Substitutions in a nanobody against a Hyphobacterium response regulator

The site posed a problem of mixed chemistry: an exposed phenylalanine and leucine on a helix, surrounded by arginines and aspartates. A binder had to cover the nonpolar patch while accommodating charges of both signs. The target was a response regulator from Hyphobacterium sp., possibly a single domain of it, and the binder was a 126-residue nanobody. Nothing was measured, and all structures and effects on binding were computed.

Target sequence: MSRLVDIERKVTLLHVEDDDGDAFLTQRAFREMSSSIDLVRVTGGQDALQFIKRKGPYGDAPRTGCVLLDLNMANGDGLWLLDRMKELDASQQVPTVVLSGAPDCVAETRGYRFVSCAIVKPDNQAAFERLMAAVRRVTAMTIGIAA

Starting nanobody: EVQLVESGGGLVQAGDSLRLSCTASGRTISDFMVAWFRQAPGKEREFVSVIYVSLGLTDYADSVRGRFSISADSAKNTVYLQMNSLKPEDTAVYYCAVREVRWRGNYEKEDTYDHWGQGTQVTVSS

Backbone model:
């Protein structure tokens, strides 16, 4: 039996998103990947940081395999979170996919080596499929099967 | 405090339709995401459908997509599950459940729901 391999199959995708509708639509899109991705949402940068560090109310959180960050959150400044993530130990560094509303915001993430890609926030099915493909590529090494 | 009452279950033949209702009291359904789950004998409870009531956004398990439809009537504080083209494998106890719209977990997972109804039996004979 491959039960030990099954324990390591899912990657936690931490979706940092303030807008409840966008969170719903993203969850709906990622249901196609539910066999390999476990999507968890937090509403702000402070909660995201605590989840990644597995501190406070998130002491029992699974290890984060990928962060999906809405850069334009009202209450949890996306850039603030990126700056705090720069300060993480190597063992806690997490590949990050950034969503933004405009191409200029995408350029602002270039100084963050853990940002694997930056994508304009999807507003149609084809754009969601591109996002899912990006997350799949970013998380392939985290599963440990391809490495 | 919110309370949920399901109704509309029964015994039907394969191919029939049935409409389940979930009526809430204590709070308006517009405050919630409302979901249907079902549990067949000897199986774990599984996700069927969800509606984000205030935004009108819906989702369905693959096994029911195209056959089942979820809707809400805020004036009656009620969520409906219209079940068409019923199959024997749809036989289960159907539960409605609610959760707050500002959520941290996956809406497919039953442990993210705060309040549950008592369930209504649907039996589909071949």
């Amino acid at each position: 039996m491959s039960r030990l391999v099954d324990i390591e199959r899912k990657v936690t995708l931490l979706h940092v998103e303030d807008d409840d509708g966008d969170a719903f639509l993203t969850q709906r899109a990622f249901r196609e990947m539910s066999s390999s991705i476990d999507l968890v949402r937090v509403t702000g940068g402070q909660d995201a940081l605590q989840f990644i560090k597995r501190k406070g109310p998130y002491g029992d959180a699974p290890r984060t395999g990928c962060v999906l960050l809405d850069l334009n959150m009202a209450n949890g400044d996306g850039l603030w979170l990126l700056d705090r993530m720069k300060e993480l130990d190597a063992s806690q560094q997490v590949p990050t996919v950034v969503l933004s509303g405009a191409p200029d915001c995408v350029a602002e993430t270039r100084g963050y080596r853990f940002v694997s890609c930056a994508i304009v926030k999807p507003d149609n099915q084809a754009a969601f499929e591109r996002l899912m493909a990006a997350v799949r590529r970013v998380t392939a090494m985290t599963i440990g099967i391809a490495a | 405090e919110v309370q949920l009452v399901e109704s509309g279950g029964g015994l039907v033949q394969a191919g029939d339709s049935l409409r389940l209702s979930c009526t809430a009291s204590g709070r308006t359904i517009s405050d919630f995401m409302v979901a249907w789950f079902r549990q067949a004998p000897g199986k774990e409870r599984e996700f069927v459908s969800v509606i984000y009531v205030s935004l009108g956004l819906t989702d369905y398990a693959d096994s029911v997509r195209g056959r089942f439809s979820i809707s809400a009537d805020s004036a009656k504080n009620t969520v409906y599950l219209q079940m068409n083209s019923l199959k024997p494998e749809d036989t289960a106890v159907y539960y409605c459940a609610v959760r707050e719209v500002r959520w941290r977990g996956n809406y497919e997972k039953e442990d993210t729901y705060d309040h549950w109804g008592q369930g209504t039996q649907v039996t589909v004979s071949s």

Residues were numbered sequentially along each chain, not by an antibody scheme. At the start, the binder's Met33 (CDR1), Val50, Tyr52 and Leu57 (CDR2), and Trp103 and Tyr107 (CDR3) surrounded target Phe24. Each step altered the parent, meaning the best design so far.

Step 1. One would expect the Leu57Phe + Asn106His variant to bind far more weakly than the parent. Leu57 had rested against target Phe24 and Leu25, while Asn106 in CDR3 had hydrogen-bonded to target Gln27. The variant could not be placed reliably on the target. Either ring may have been too bulky, but their effects could not be separated. The parent was kept.

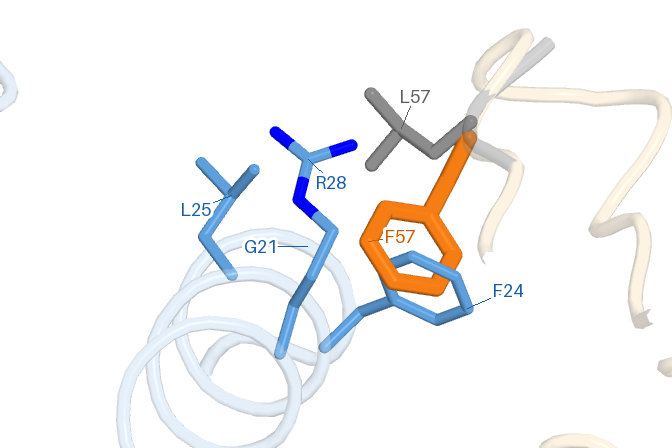
Leu57Phe overlaid on the parent's pose near target Gly21, Phe24, Leu25 and Arg28, with the old side chain gray, the new one orange and target residues blue. Dashes in these pictures mark polar contacts in a single prediction; the text goes by what most predictions agree on, which may be fewer bonds.

Step 2. Introduced into the parent, Tyr107Lys produced a large predicted loss in binding. The tyrosine had lain against target Phe24, Gln27 and Arg31, and without it no dependable binding arrangement emerged. Lysine presumably offered too little flat surface and brought positive charge close to Arg31. Tyrosine stayed.

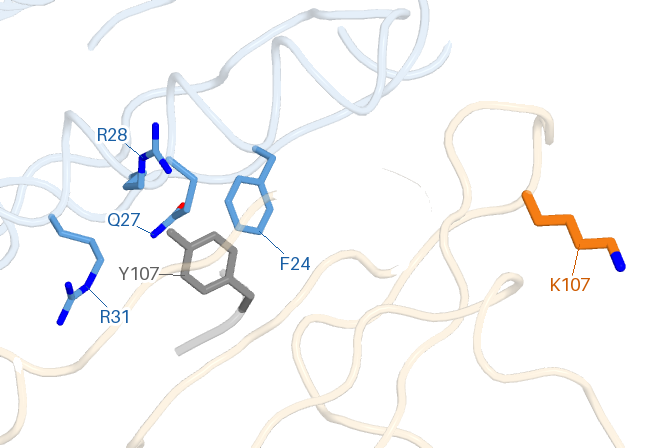
Tyr107Lys overlaid on the parent's pose beside target Phe24, Gln27, Arg28 and Arg31.

Step 3. Swapped into the parent, Tyr107His severely impaired modelled binding. Histidine preserved a ring at this position, yet the complex was again uncertain. Together with the lysine result, this suggested that covering target Phe24 and Gln27 called for a larger, less polar aromatic face. The substitution was dropped.

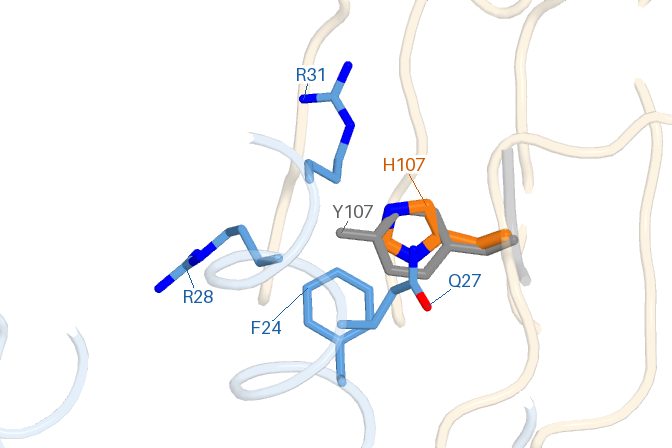
Tyr107His overlaid on the parent's pose beside target Phe24, Gln27, Arg28 and Arg31.

Step 4. The Leu55Ile + Leu57Ile variant was predicted to bind much less strongly. In CDR2, Leu55 had only grazed target Gly21, whereas Leu57 had covered Phe24 and Leu25. No trustworthy pose was obtained. Isoleucine is similarly hydrophobic but branches nearer the backbone, so shape at either position may have been responsible. Both leucines remained.

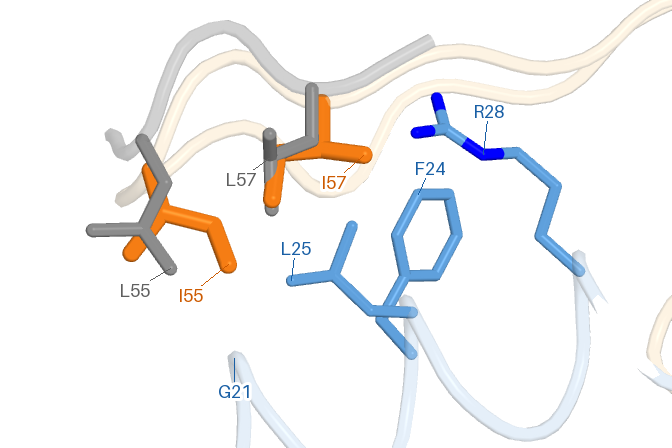
Leu55Ile + Leu57Ile near target Gly21, Phe24, Leu25 and Arg28.

Step 5. Where Tyr52Arg + Leu55Ala was made, computed affinity fell sharply. Tyr52 had pressed against target Asp20 and Phe24, and the variant found no well-defined position. Arginine might have paired with Asp20, but losing the ring beside Phe24 plausibly cost more. Shortening Leu55 could also have contributed. Neither substitution was retained.

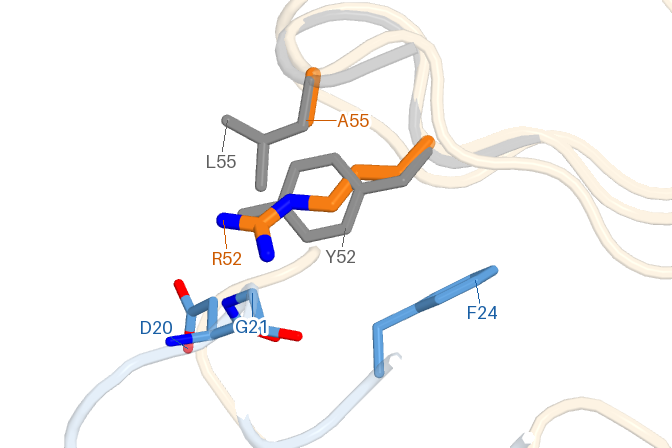
Tyr52Arg + Leu55Ala overlaid on the parent's pose near target Asp20, Gly21 and Phe24.

Step 6. One would expect Leu57Ile + Trp103Phe to weaken binding greatly relative to the parent. Trp103 had spanned target Ala23, Phe24 and Arg41, with its backbone hydrogen-bonded to Arg41. The variant's placement was unresolved. A smaller ring may have covered too little, but Leu57Ile had also been present in the step 4 loss, so the cause remained ambiguous. The parent stood.

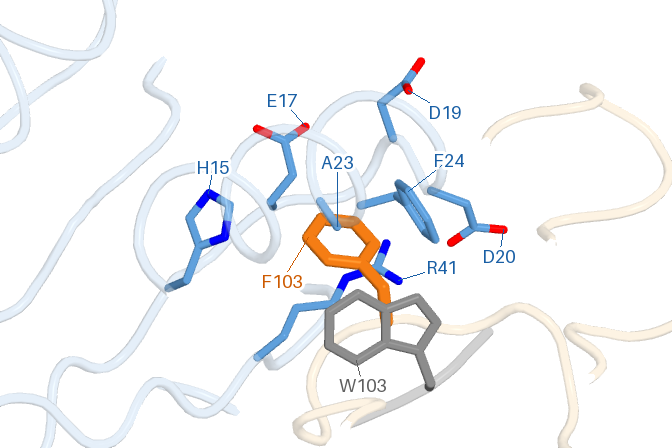
Trp103Phe overlaid on the parent's pose, with target residues including Asp20, Ala23, Phe24 and Arg41.

Step 7. Introduced into the parent, Arg102Lys produced a predicted gain in binding. Like the arginine, this CDR3 lysine hydrogen-bonded to the backbone of target Asp18, formed a salt bridge with Asp20 and sat near the like-charged Arg41. It also packed against Asp20. Elsewhere, binder Asp59 reached target Phe24, and the Tyr107 backbone bonded to Gln27. The slimmer cation may have let the loop settle closer, and the variant became the parent.

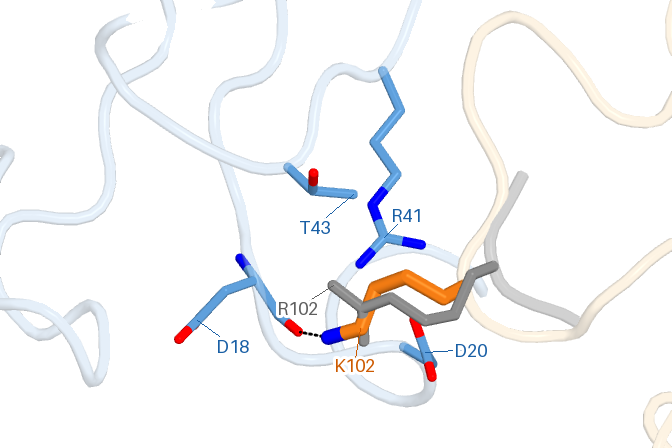
Arg102Lys among target Asp18, Asp20, Arg41 and Thr43.

Step 8. Swapped into the parent, Met33Leu boosted modelled binding. Both side chains touched target Phe24, and the backbone of binder Lys102 gained a hydrogen bond to target Asp20. Leucine, being less flexible, may have made a firmer seat for the phenyl ring, although the contacts at position 33 did not explain the gain. Leu33 was carried forward.

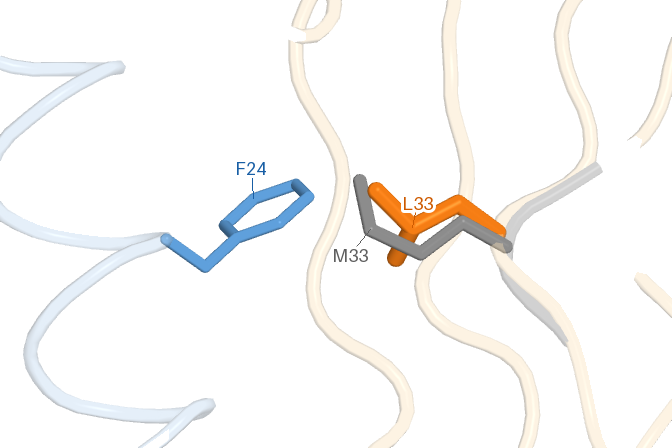
Met33Leu beside target Phe24.

Step 9. The Trp103Lys variant was predicted to bind far less strongly. In this parent, tryptophan covered target Asp20, Ala23, Phe24 and Arg41, whereas lysine made no lasting contact. Binder Tyr52 lost a hydrogen bond to target Asp20, Lys102 lost its bond to Asp18, and binder Lys109 came near the like-charged target Lys10. New contacts by Lys102 and Arg104 apparently could not make up for the missing indole. Tryptophan was kept.

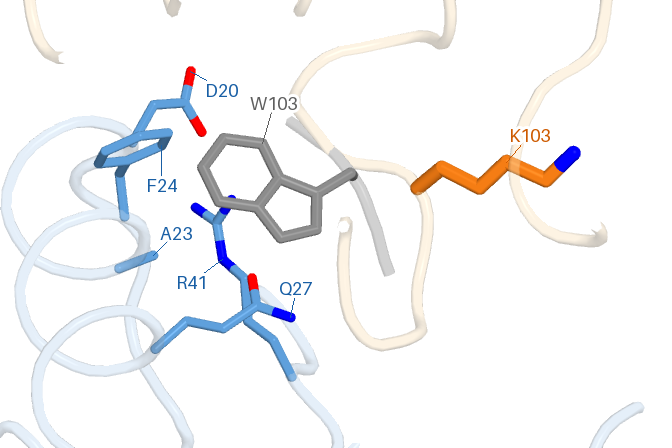
Trp103Lys with target Asp20, Ala23, Phe24, Gln27 and Arg41.

Step 10. Where Trp103Ile was made, computed affinity dropped, though less than with lysine. Isoleucine likewise failed to stay in touch with the target. Binder Tyr107 gained packing against target Arg28 and Arg31, but the Tyr52 hydrogen bond and a salt bridge from binder Asp62 to Arg31 disappeared. Hydrophobicity alone seemed insufficient without the indole's breadth and reach. The parent was unchanged.

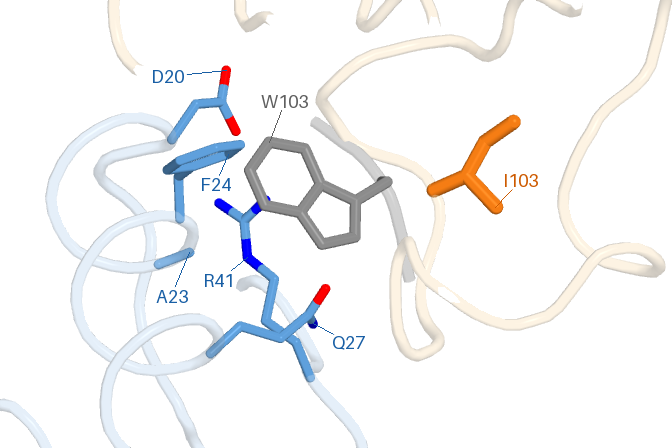
Trp103Ile with target Asp20, Ala23, Phe24, Gln27 and Arg41.

Step 11. One would expect the Tyr52Phe + Val101Leu variant to bind more tightly than the parent. Phe52 still lay against target Asp20 and Phe24 but gave up the hydrogen bond to Asp20, suggesting that the ring mattered more than the hydroxyl. Leu101 in CDR3 only brushed Asp20, as valine had. Binder Lys102 stopped packing against Asp20 but no longer sat near target Arg41, perhaps easing repulsion. Neither substitution could be credited alone, and both were adopted.

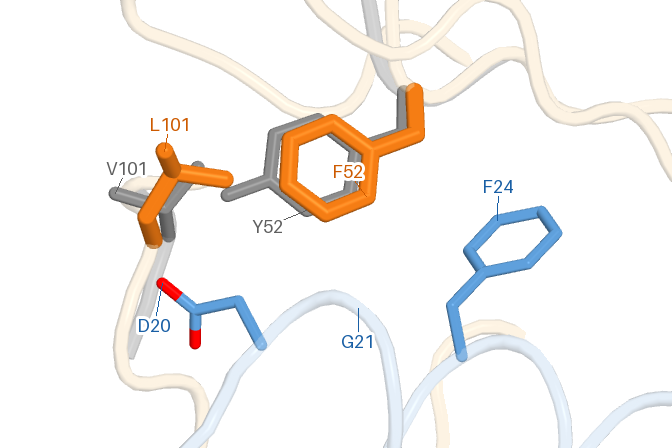
Tyr52Phe + Val101Leu near target Asp20, Gly21 and Phe24.

Step 12. Introduced into the parent, Arg99Ile + Glu108Leu produced a gain in predicted binding. Both lay in CDR3, where position 99 made no persistent target contact before or after. Leu108 traded the glutamate's salt bridge with target Arg31 for packing against that residue. Binder Asp59 moved its packing from target Phe24 to Arg31, Asn106 leaned on Gln27, and Lys109 paired with target Asp38. With Asp59 already supplying a countercharge, Arg31 may have benefited from nonpolar cover, though Ile99 could have acted through loop shape. Both entered the parent.

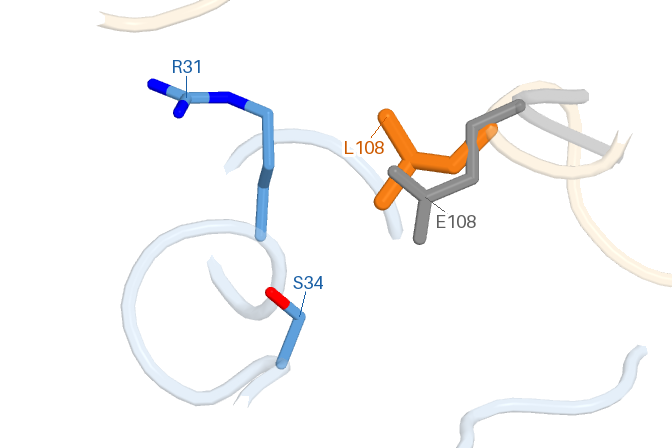
Glu108Leu beside target Arg31 and Ser34.

Step 13. Swapped into the parent, Asp59Leu + Asn106Val greatly impaired modelled binding. Asp59 in CDR2 had contacted target Arg28 and formed a salt bridge with Arg31, while Asn106 had hydrogen-bonded to the backbone of target Leu39. No credible pose resulted. Neither nonpolar side chain could supply those polar bonds, which probably explained the loss, but their shares were unknown. Both were discarded.

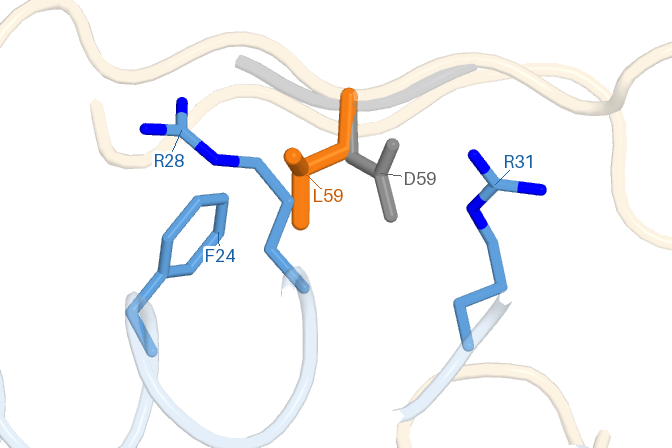
Asp59Leu overlaid on the parent's pose near target Phe24, Arg28 and Arg31.

Step 14. The Leu33Trp variant was predicted to bind much less strongly. Tryptophan kept the contact with target Phe24 and added packing and a hydrogen bond to Asp20. However, binder Phe52 lost its hold on both, and Leu57 left target Leu25. The large ring appeared to gain its contacts by displacing CDR2. Leucine stayed.

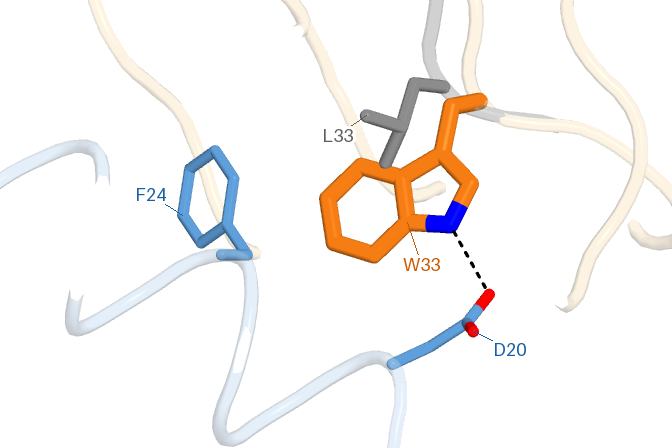
Leu33Trp beside target Asp20 and Phe24.

Step 15. Where Thr58Asp + Arg104Gln was made, computed affinity was roughly preserved. Binder position 58, in CDR2, bonded to target Arg28 through its backbone, which aspartate did equally well. In CDR3, Gln104 exchanged the salt bridge with target Asp47 for hydrogen bonds to Asp47 and target Tyr58, and touched Val42. These may have offset the lost ion pair. With no clear advantage, the parent was retained.

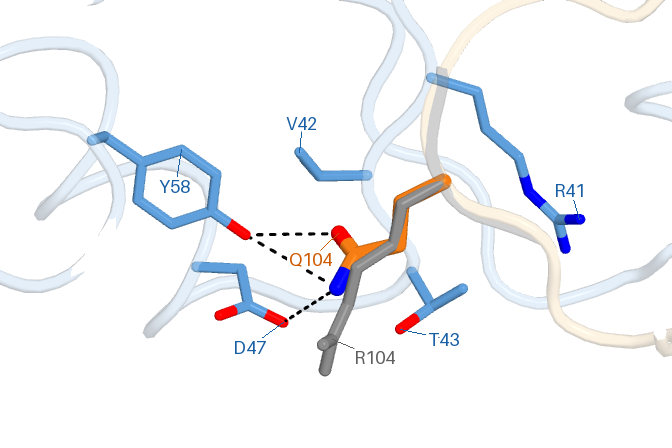
Arg104Gln among target Arg41, Val42, Thr43, Asp47 and Tyr58.

The best design was that of step 12, carrying Met33Leu + Tyr52Phe + Arg99Ile + Val101Leu + Arg102Lys + Glu108Leu. It was predicted to bind far better than the starting nanobody, with a confidently modelled interface.

Final nanobody: EVQLVESGGGLVQAGDSLRLSCTASGRTISDFLVAWFRQAPGKEREFVSVIFVSLGLTDYADSVRGRFSISADSAKNTVYLQMNSLKPEDTAVYYCAVIELKWRGNYLKEDTYDHWGQGTQVTVSS

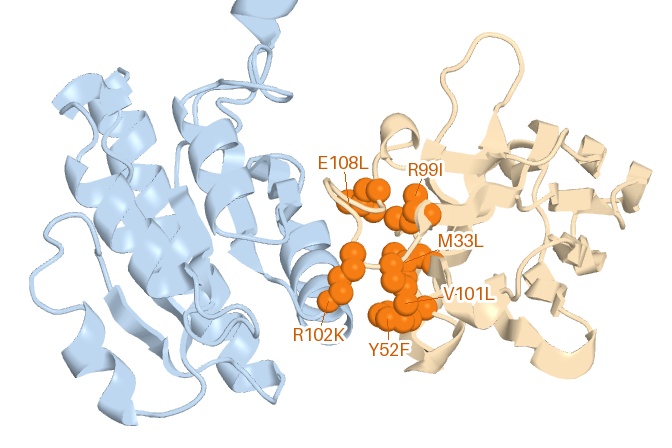
The final complex, with the target pale blue, the binder pale orange and side chains that differ from the start as orange spheres.

The predictions favored a closely fitted nonpolar enclosure around target Phe24. On the binder, this meant tryptophan at 103, tyrosine at 107, a compact leucine at 33 and an aromatic ring at 52, supported by Val50 and Leu57. Around it, they favored lysine at 102 beside target Asp18 and Asp20, and Asp59 with Leu108 against target Arg31. Asn106 supplied a hydrogen bond to the target backbone, and position 104 accepted either arginine or glutamine facing target Asp47. The evidence for positions 52, 57, 59, 104, 106 and 108 came only from paired substitutions and was less certain. The predictions argued against shrinking or charging the rings at 103 and 107, crowding position 33, and removing the polar groups at 59 and 106 together.